# Tuning a minibinder against a cupin protein

The target was a bacterial Cupin 2 conserved barrel domain-containing protein.

Target sequence: MPSSTKPVPLSRAVTAIDVLRRHFECQIAIEADTDPMLSRELAGVLESLGAVDYRDGFLQPGAHPVARQFADPPHSADGTVVDALAAFLPLGEALPWRYGYTPRPDLPGLESRMAWAELVGPEAPFHSDRVCLGLTFIGPRVRYPEHAHPAVEVYFVLSGTALWTADGVTHPRPPGSFILHPSNVVHVMETRDEPLLAAYTWSGDVRSPSVYTP

Starting binder: MSLEELLRELGKTEDKERRKELREEIREELGGDPAKYIKAATIVADLDLDDKEIKIVQENLVAAMRGEEDEEE

Predicted starting complex, target first:
Amino acid sequence: MPSSTKPVPLSRAVTAIDVLRRHFECQIAIEADTDPMLSRELAGVLESLGAVDYRDGFLQPGAHPVARQFADPPHSADGTVVDALAAFLPLGEALPWRYGYTPRPDLPGLESRMAWAELVGPEAPFHSDRVCLGLTFIGPRVRYPEHAHPAVEVYFVLSGTALWTADGVTHPRPPGSFILHPSNVVHVMETRDEPLLAAYTWSGDVRSPSVYTP
Amino acid sequence: MSLEELLRELGKTEDKERRKELREEIREELGGDPAKYIKAATIVADLDLDDKEIKIVQENLVAAMRGEEDEEE
């Protein structure tokens, strides 16, 4: 029996969230002078995460095919984020993976190859009106097309070096990278041979959905 | 000891010296490849450990991978 068929207590997700919070704290310390916008955003995220009531309960799995892809350990990994991967990968199929867009007929199959699993947020297992936190998974050779949202977003890359585009500028971003997307910035993520796994946070307007843009 | 037996004892022991010995044995078996430690972490859910014990195993797997001493808490 796969371990994912056993109920996974929410306390396991809290442990994984705490690993991310430590990384955010370290990033603030490293970037205080060189990226003050990112540092301020992460500080606000940490404050909001500290106000969450981390209730007892069990993770509720989503019915999304990403869950099985996520459960496979990567063939290679970056030592600087191994703690986050070690905490999240065993949660695997228990995480609430979903695809939140209306499927696009011009991009058939996209909806089955990427998803996110939100742990903190307005509709998440850990409720917050101020912050969202979760994981994004994008399978190999997938282009997550132009999208935008009012929330300010930070990504923390856990696995895979994908191509990240914002404001028309594209960079490969390896594991350990932090990426800040200001409110309403149009952005794209594109994987090559490696899938992408990243943690994300939303702040500001956390309720307006992400939308594909023309 | 098998990897499962090492990980189970790693989660159960409160003895710092035994914990250090277990990290050394795990490092000897798995080497320095982070991917092997992540694979080991996926086994932990099957080891009949509670949440605190799982956290201890996860932390000590990372320490073993990196060659670190006991973590301060």
């Amino acid at each position: 029996m796969p371990s994912s068929t056993k109920p996974v207590p929410l306390s396991r997700a809290v442990t994984a969230i705490d690993v991310l919070r430590r990384h955010f704290e370290c990033q603030i310390a490293i970037e205080a002078d060189t990226d003050p916008m990112l540092s301020r955003e992460l500080a606000g995220v940490l404050e909001s995460l500290g106000a969450v009531d981390y209730r007892d309960g069990f993770l509720q799995p989503g019915a999304h095919p990403v869950a099985r892809q996520f459960a496979d350990p990567p063939h290679s990994a970056d030592g600087t984020v191994v703690d986050a991967l070690a905490a999240f990968l065993p949660l695997g199929e228990a995480l609430p993976w979903r695809y939140g867009y209306t499927p696009r007929p011009d991009l058939p199959g996209l909806e089955s190859r990427m998803a996110w699993a939100e742990l903190v947020g307005p509709e998440a297992p850990f409720h917050s009106d101020r912050v969202c936190l979760g994981l994004t998974f994008i399978g190999p050779r997938v282009r997550y097309p132009e999208h935008a949202h009012p929330a300010v977003e930070v990504y923390f890359v856990l696995s895979g070096t994908a191509l990240w585009t914002a404001d028309g500028v594209t960079h490969p971003r390896p594991p350990g990278s932090f990426i800040l997307h200001p409110s309403n910035v149009v952005h794209v993520m594109e994987t090559r041979d490696e899938p992408l796994l990243a943690a994300y946070t939303w702040s500001g307007d956390v309720r307006s959905p992400s939308v594909y843009t023309p | 000891m098998s990897l499962e037996e090492l990980l189970r004892e790693l989660g159960k022991t409160e003895d710092k010296e035994r914990r250090k010995e277990l990290r050394e044995e795990i490092r000897e078996e798995l080497g320095g490849d982070p991917a092997k430690y992540i694979k080991a972490a996926t086994i932990v859910a099957d080891l009949d450990l509670d949440d605190k014990e799982i956290k201890i195993v996860q932390e000590n797997l990372v320490a073993a991978m990196r060659g670190e001493e006991d973590e301060e808490e």

All structures and binding outcomes here were predicted by computer rather than measured in a laboratory.

## The binder's third and fourth helices

The first mutant combined Ile54Val and Met65Tyr in the binder's fourth helix, and predicted binding improved. The smaller Val54 still rested against target Arg12. Tyr65 kept methionine's contact with target Val82 and added Gly79, whose exposed backbone may suit a flat ring. Nearby, binder Arg66 traded a hydrogen bond to that backbone for a salt bridge with target Asp83. With both swaps, this design became the current lead.

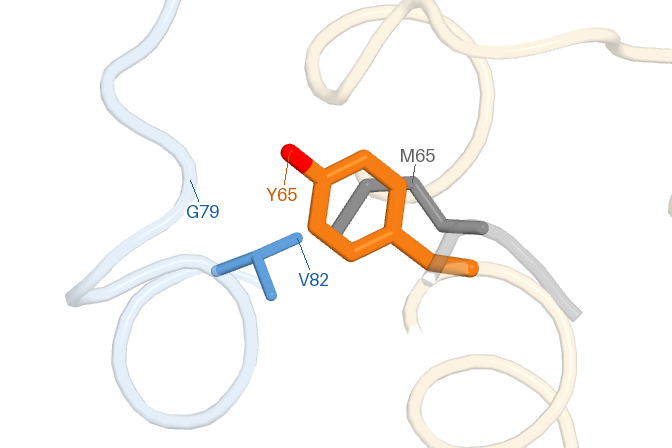
Met65Tyr beside target Gly79 and Val82, with the old side chain gray, the new one orange and target residues blue. Here and below, any dashes link polar atoms that lie close in one sampled model; the description keeps to bonds found in a majority of the models.

Ala41Gly with Asp51Val scored far below the current lead. In the third helix, Ala41 had touched target Ala86, while Asp51 in the fourth had hydrogen-bonded to target Ser11. The mutant could not be placed reliably on the target. Glycine tends to loosen helices, and valine removed a negative charge near target Arg12, so either could have hurt.

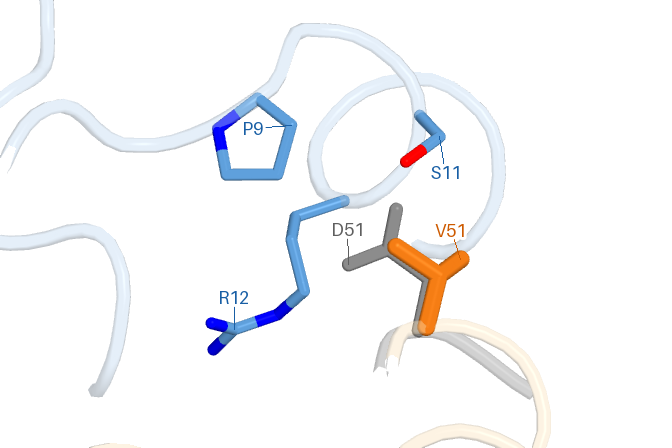
Asp51Val laid onto the earlier pose, near target Pro9, Ser11 and Arg12.

Pairing Lys39Gly with Val62Phe sharply reduced predicted binding. Lys39 had leaned on the target's loop at Pro73, and Val62 on target Asp83. No dependable binding arrangement emerged, leaving a more flexible third helix or a crowded phenyl ring as possible causes.

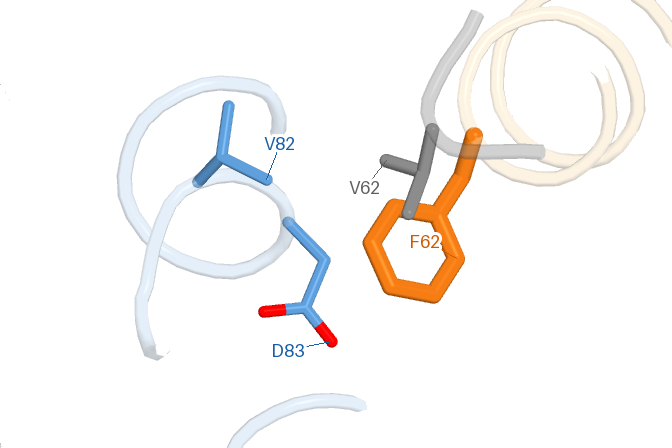
Val62Phe beside target Val82 and Asp83.

Tyr37Met and Asp51Asn together scored far below the current lead. Met37 settled against target Val82 and Ala86, where tyrosine had only grazed Val82. Asn51 left target Ser11, touched Pro9 and hydrogen-bonded to Arg12 and the Pro7 backbone. However, the third helix lost contacts with target Ser76, Pro73 and Leu89, which may have outweighed those gains.

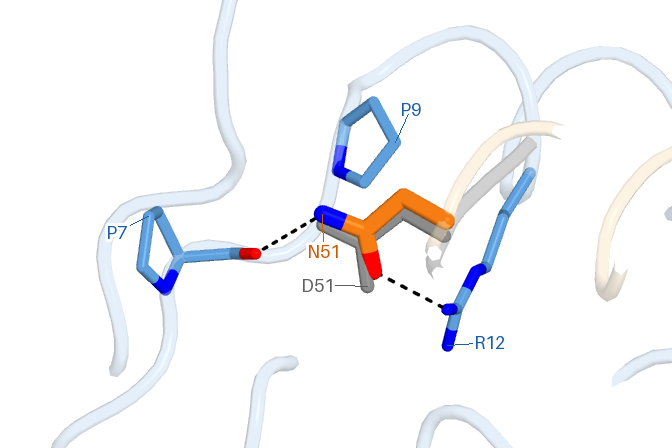
Asp51Asn near target Pro7, Pro9 and Arg12, with the old binder laid onto the new pose.

With Lys39Ile and Val54Leu, predicted binding was greatly reduced. The old side chains had met target Pro73 and Arg12, respectively, but the mutant's placement was too uncertain for contacts to explain the drop.

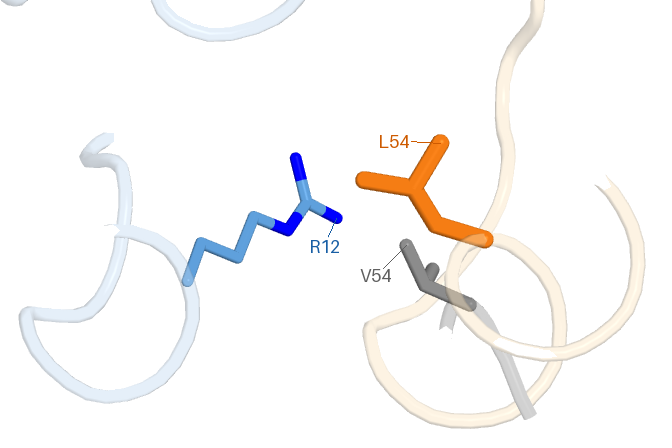
Val54Leu next to target Arg12.

## Around the target's prolines

The mutant carrying Pro34Ile and Asp51Phe scored far below the current lead. Binder Pro34 had nestled against the target's loop at Ala77, Asp78 and Gly79, and Asp51 had bonded to target Ser11. No convincing complex was predicted. Plausibly isoleucine fitted the loop less well than proline's compact ring, or phenylalanine was ill suited to a polar patch.

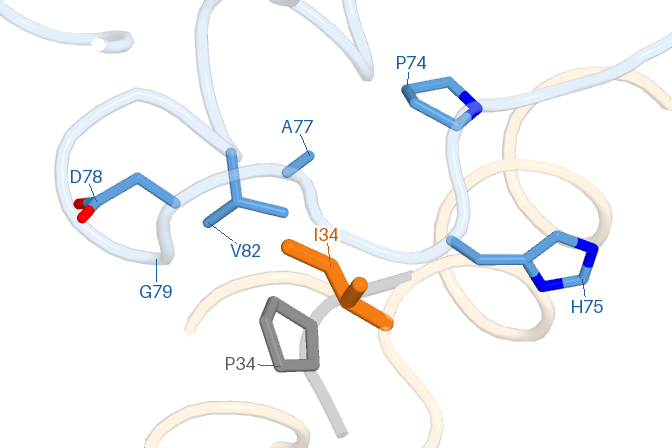
Pro34Ile among target residues including Ala77, Asp78 and Gly79.

Thr42Ile plus Lys55Glu strongly reduced predicted binding. Thr42 had rested on target Leu89, whereas Ile42 only brushed Pro90, and Glu55 lost lysine's light touch on target Thr15. Elsewhere, the third helix gained contacts with target Val82 and Ala86 but lost others with Pro73, Ser76 and Leu89. That suggested a shifted helix, without showing which swap was responsible.

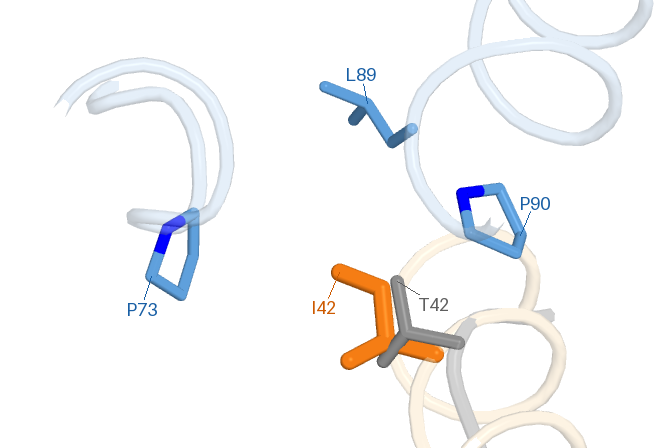
Thr42Ile with target Pro73, Leu89 and Pro90.

Next came Pro34Ala and Lys55Arg, which scored far below the current lead. Pro34 had covered target Ala77 through Gly79, while Lys55 had just reached Thr15. Alanine offers that loop less surface, but with no trustworthy model of the complex, arginine could equally have been the cause.

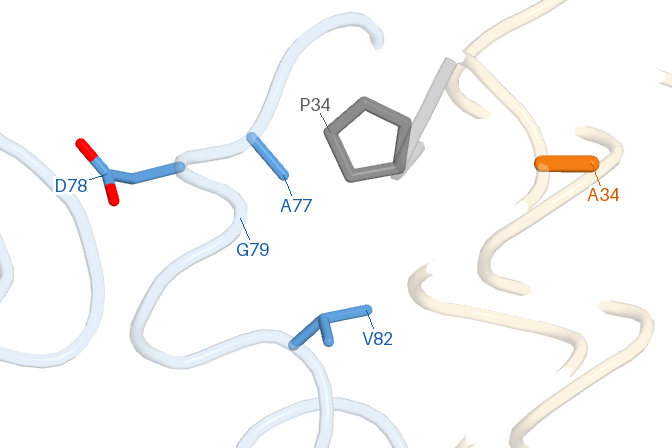
Pro34Ala laid onto the earlier pose, beside target Ala77, Asp78, Gly79 and Val82.

Combining Lys39Ala with Thr42Ile improved predicted binding. Ala39 gave up lysine's contact with target Pro73, but Ile42 spanned both Pro73 and Leu89, where threonine had reached only Leu89. A larger, nonpolar side chain probably suited this hydrophobic patch, and the gain came even though binder Asp51 lost its hydrogen bond to Ser11. Thr42Ile had fared very differently alongside Lys55Glu, so its partner mattered. Both swaps joined the current lead.

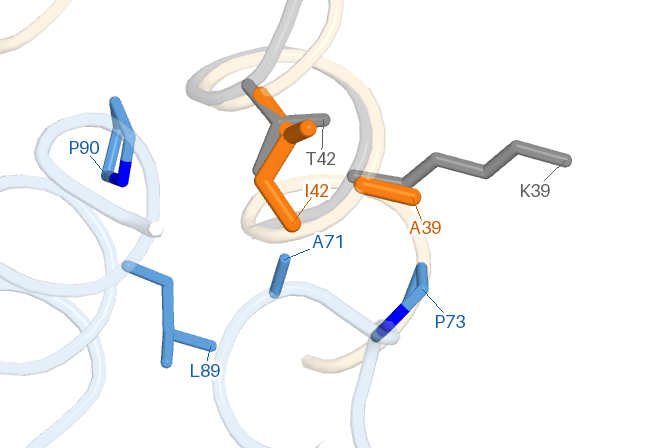
Thr42Ile and Lys39Ala near target Ala71, Pro73, Leu89 and Pro90.

## The hydrophobic center

Ile38Trp with Lys55Ser reduced predicted binding severely. Ile38 had sat among target Pro74, Val82, Leu85 and Leu89, with Lys55 against Thr15. The mutant found no clear seat on the target. Tryptophan may have been too bulky for that hollow, although serine's effect could not be separated out.

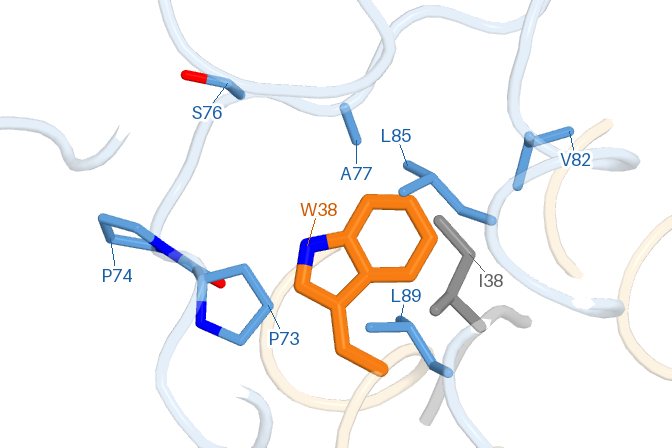
Ile38Trp among target residues including Pro74, Val82, Leu85 and Leu89.

A mutant with Ile38Leu and Ile42Val scored below the current lead. Leu38 kept isoleucine's partners and added target Ala86, while the shorter Val42 held Leu89 but lost Pro73. Binder Pro34 also came away from target Gly79 and Val82, and Ala35 from Ser76. Shape seemed to matter even when the chemistry stayed nonpolar.

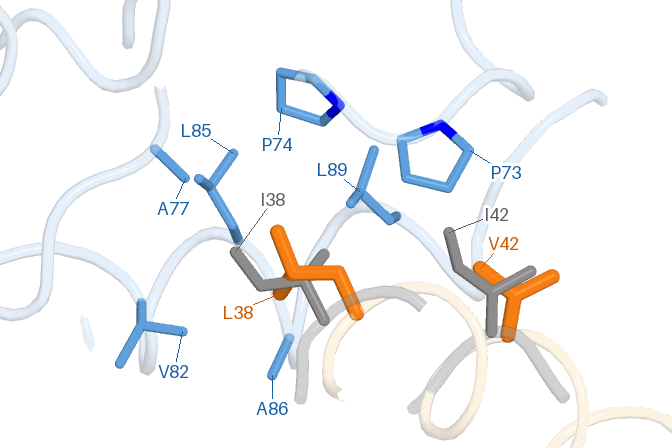
Ile38Leu and Ile42Val near target Pro73, Pro74, Val82, Ala86 and Leu89.

## The rim and the center

Predicted binding improved with Asp46Lys and Glu73Gln. In the third helix, Lys46 lightly touched target Ala71, where aspartate had made no lasting contact. Position 73, at the binder's tail, had no stable partner before or after. Binder Ala39 now met target Pro73, and Ile42 added Pro90, suggesting a better-seated helix. Both swaps removed negative charge and both entered the current lead, though neither could be credited alone.

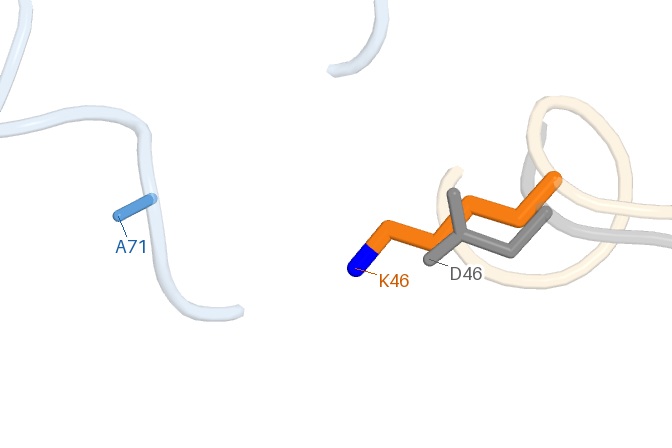
Asp46Lys beside target Ala71.

Ile38Leu paired with Ile42Ala scored far below the current lead. Ile38 had filled the hydrophobic hollow, and Ile42 had bridged target Pro73, Leu89 and Pro90. The mutant's position was unresolved. Since Ile38Leu had cost less with valine at 42, trimming further to alanine probably deepened the loss, although the lead had changed in between.

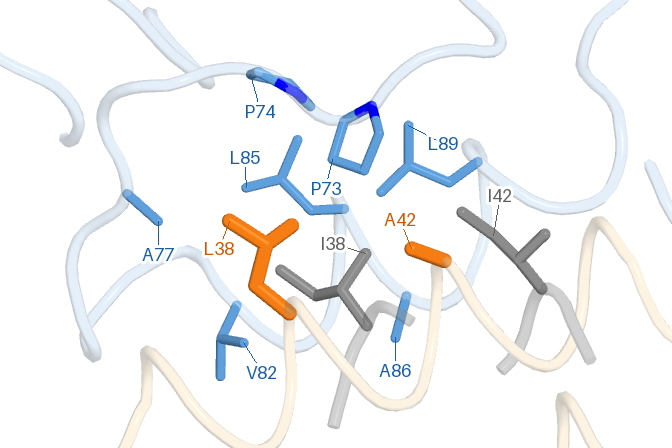
Ile38Leu and Ile42Ala near target Pro73, Pro74, Val82, Leu85 and Leu89.

Asp51Gln and Tyr65Ser greatly reduced predicted binding. In the current lead, Asp51 lay against target Pro9 and formed a salt bridge with Arg12, whereas neutral Gln51 merely rested on Arg12. Ser65 only skimmed target Val82, where tyrosine had covered both it and Gly79. Losing the charge pair, the ring or both likely mattered more than a new contact between binder Ala45 and target Pro90.

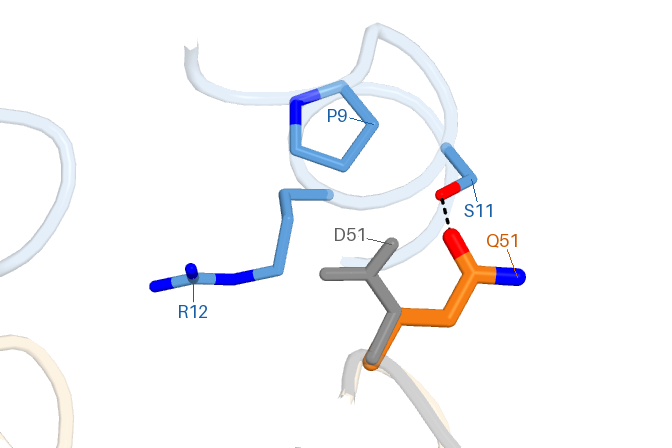
Asp51Gln with target Pro9, Ser11 and Arg12.

Ile38Leu with Gln73Asn scored below the current lead. The tail still had no steady hold on the target, making leucine the likelier cause. Leu38 again added target Ala86 while binder Pro34 lost Gly79 and Val82, suggesting that leucine's different branching disturbed the neighboring fit.

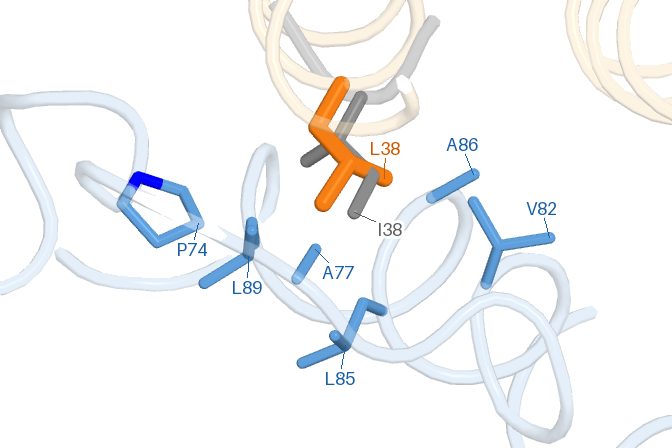
Ile38Leu among target Pro74, Val82, Leu85, Ala86 and Leu89.

## The interface as a whole

The best design carried Lys39Ala, Thr42Ile, Asp46Lys, Ile54Val, Met65Tyr and Glu73Gln. It scored far above the starting binder, with a confidently predicted interface.

Final binder: MSLEELLRELGKTEDKERRKELREEIREELGGDPAKYIAAAIIVAKLDLDDKEVKIVQENLVAAYRGEEDEEQ

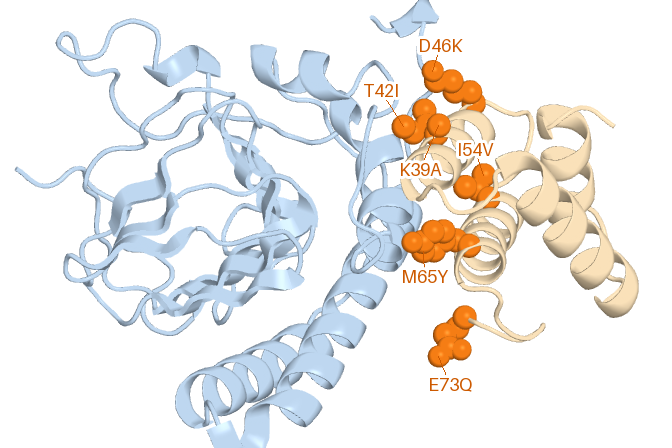
The final complex, with the target pale blue, the binder pale orange and side chains changed from the start as orange spheres.

The predictions favored a closely fitted, nonpolar face on the binder's third helix: Pro34 against the target's loop, Ile38 among Pro74, Val82, Leu85 and Leu89, and Ile42 across Pro73, Leu89 and Pro90. On the fourth helix, they favored a negative Asp51 beside target Arg12, an aromatic Tyr65 over Gly79 and Val82, and a positive Arg66 facing Asp83. Binder Gln58 hydrogen-bonded to the backbone of target Ala86, though neither it nor Arg66 was varied.

Because swaps always came in pairs, the cautions are inferences. The predictions argued against glycine in the third helix, replacing Pro34 or Lys55, reshaping Ile38, shrinking Ile42 and removing the charge from Asp51.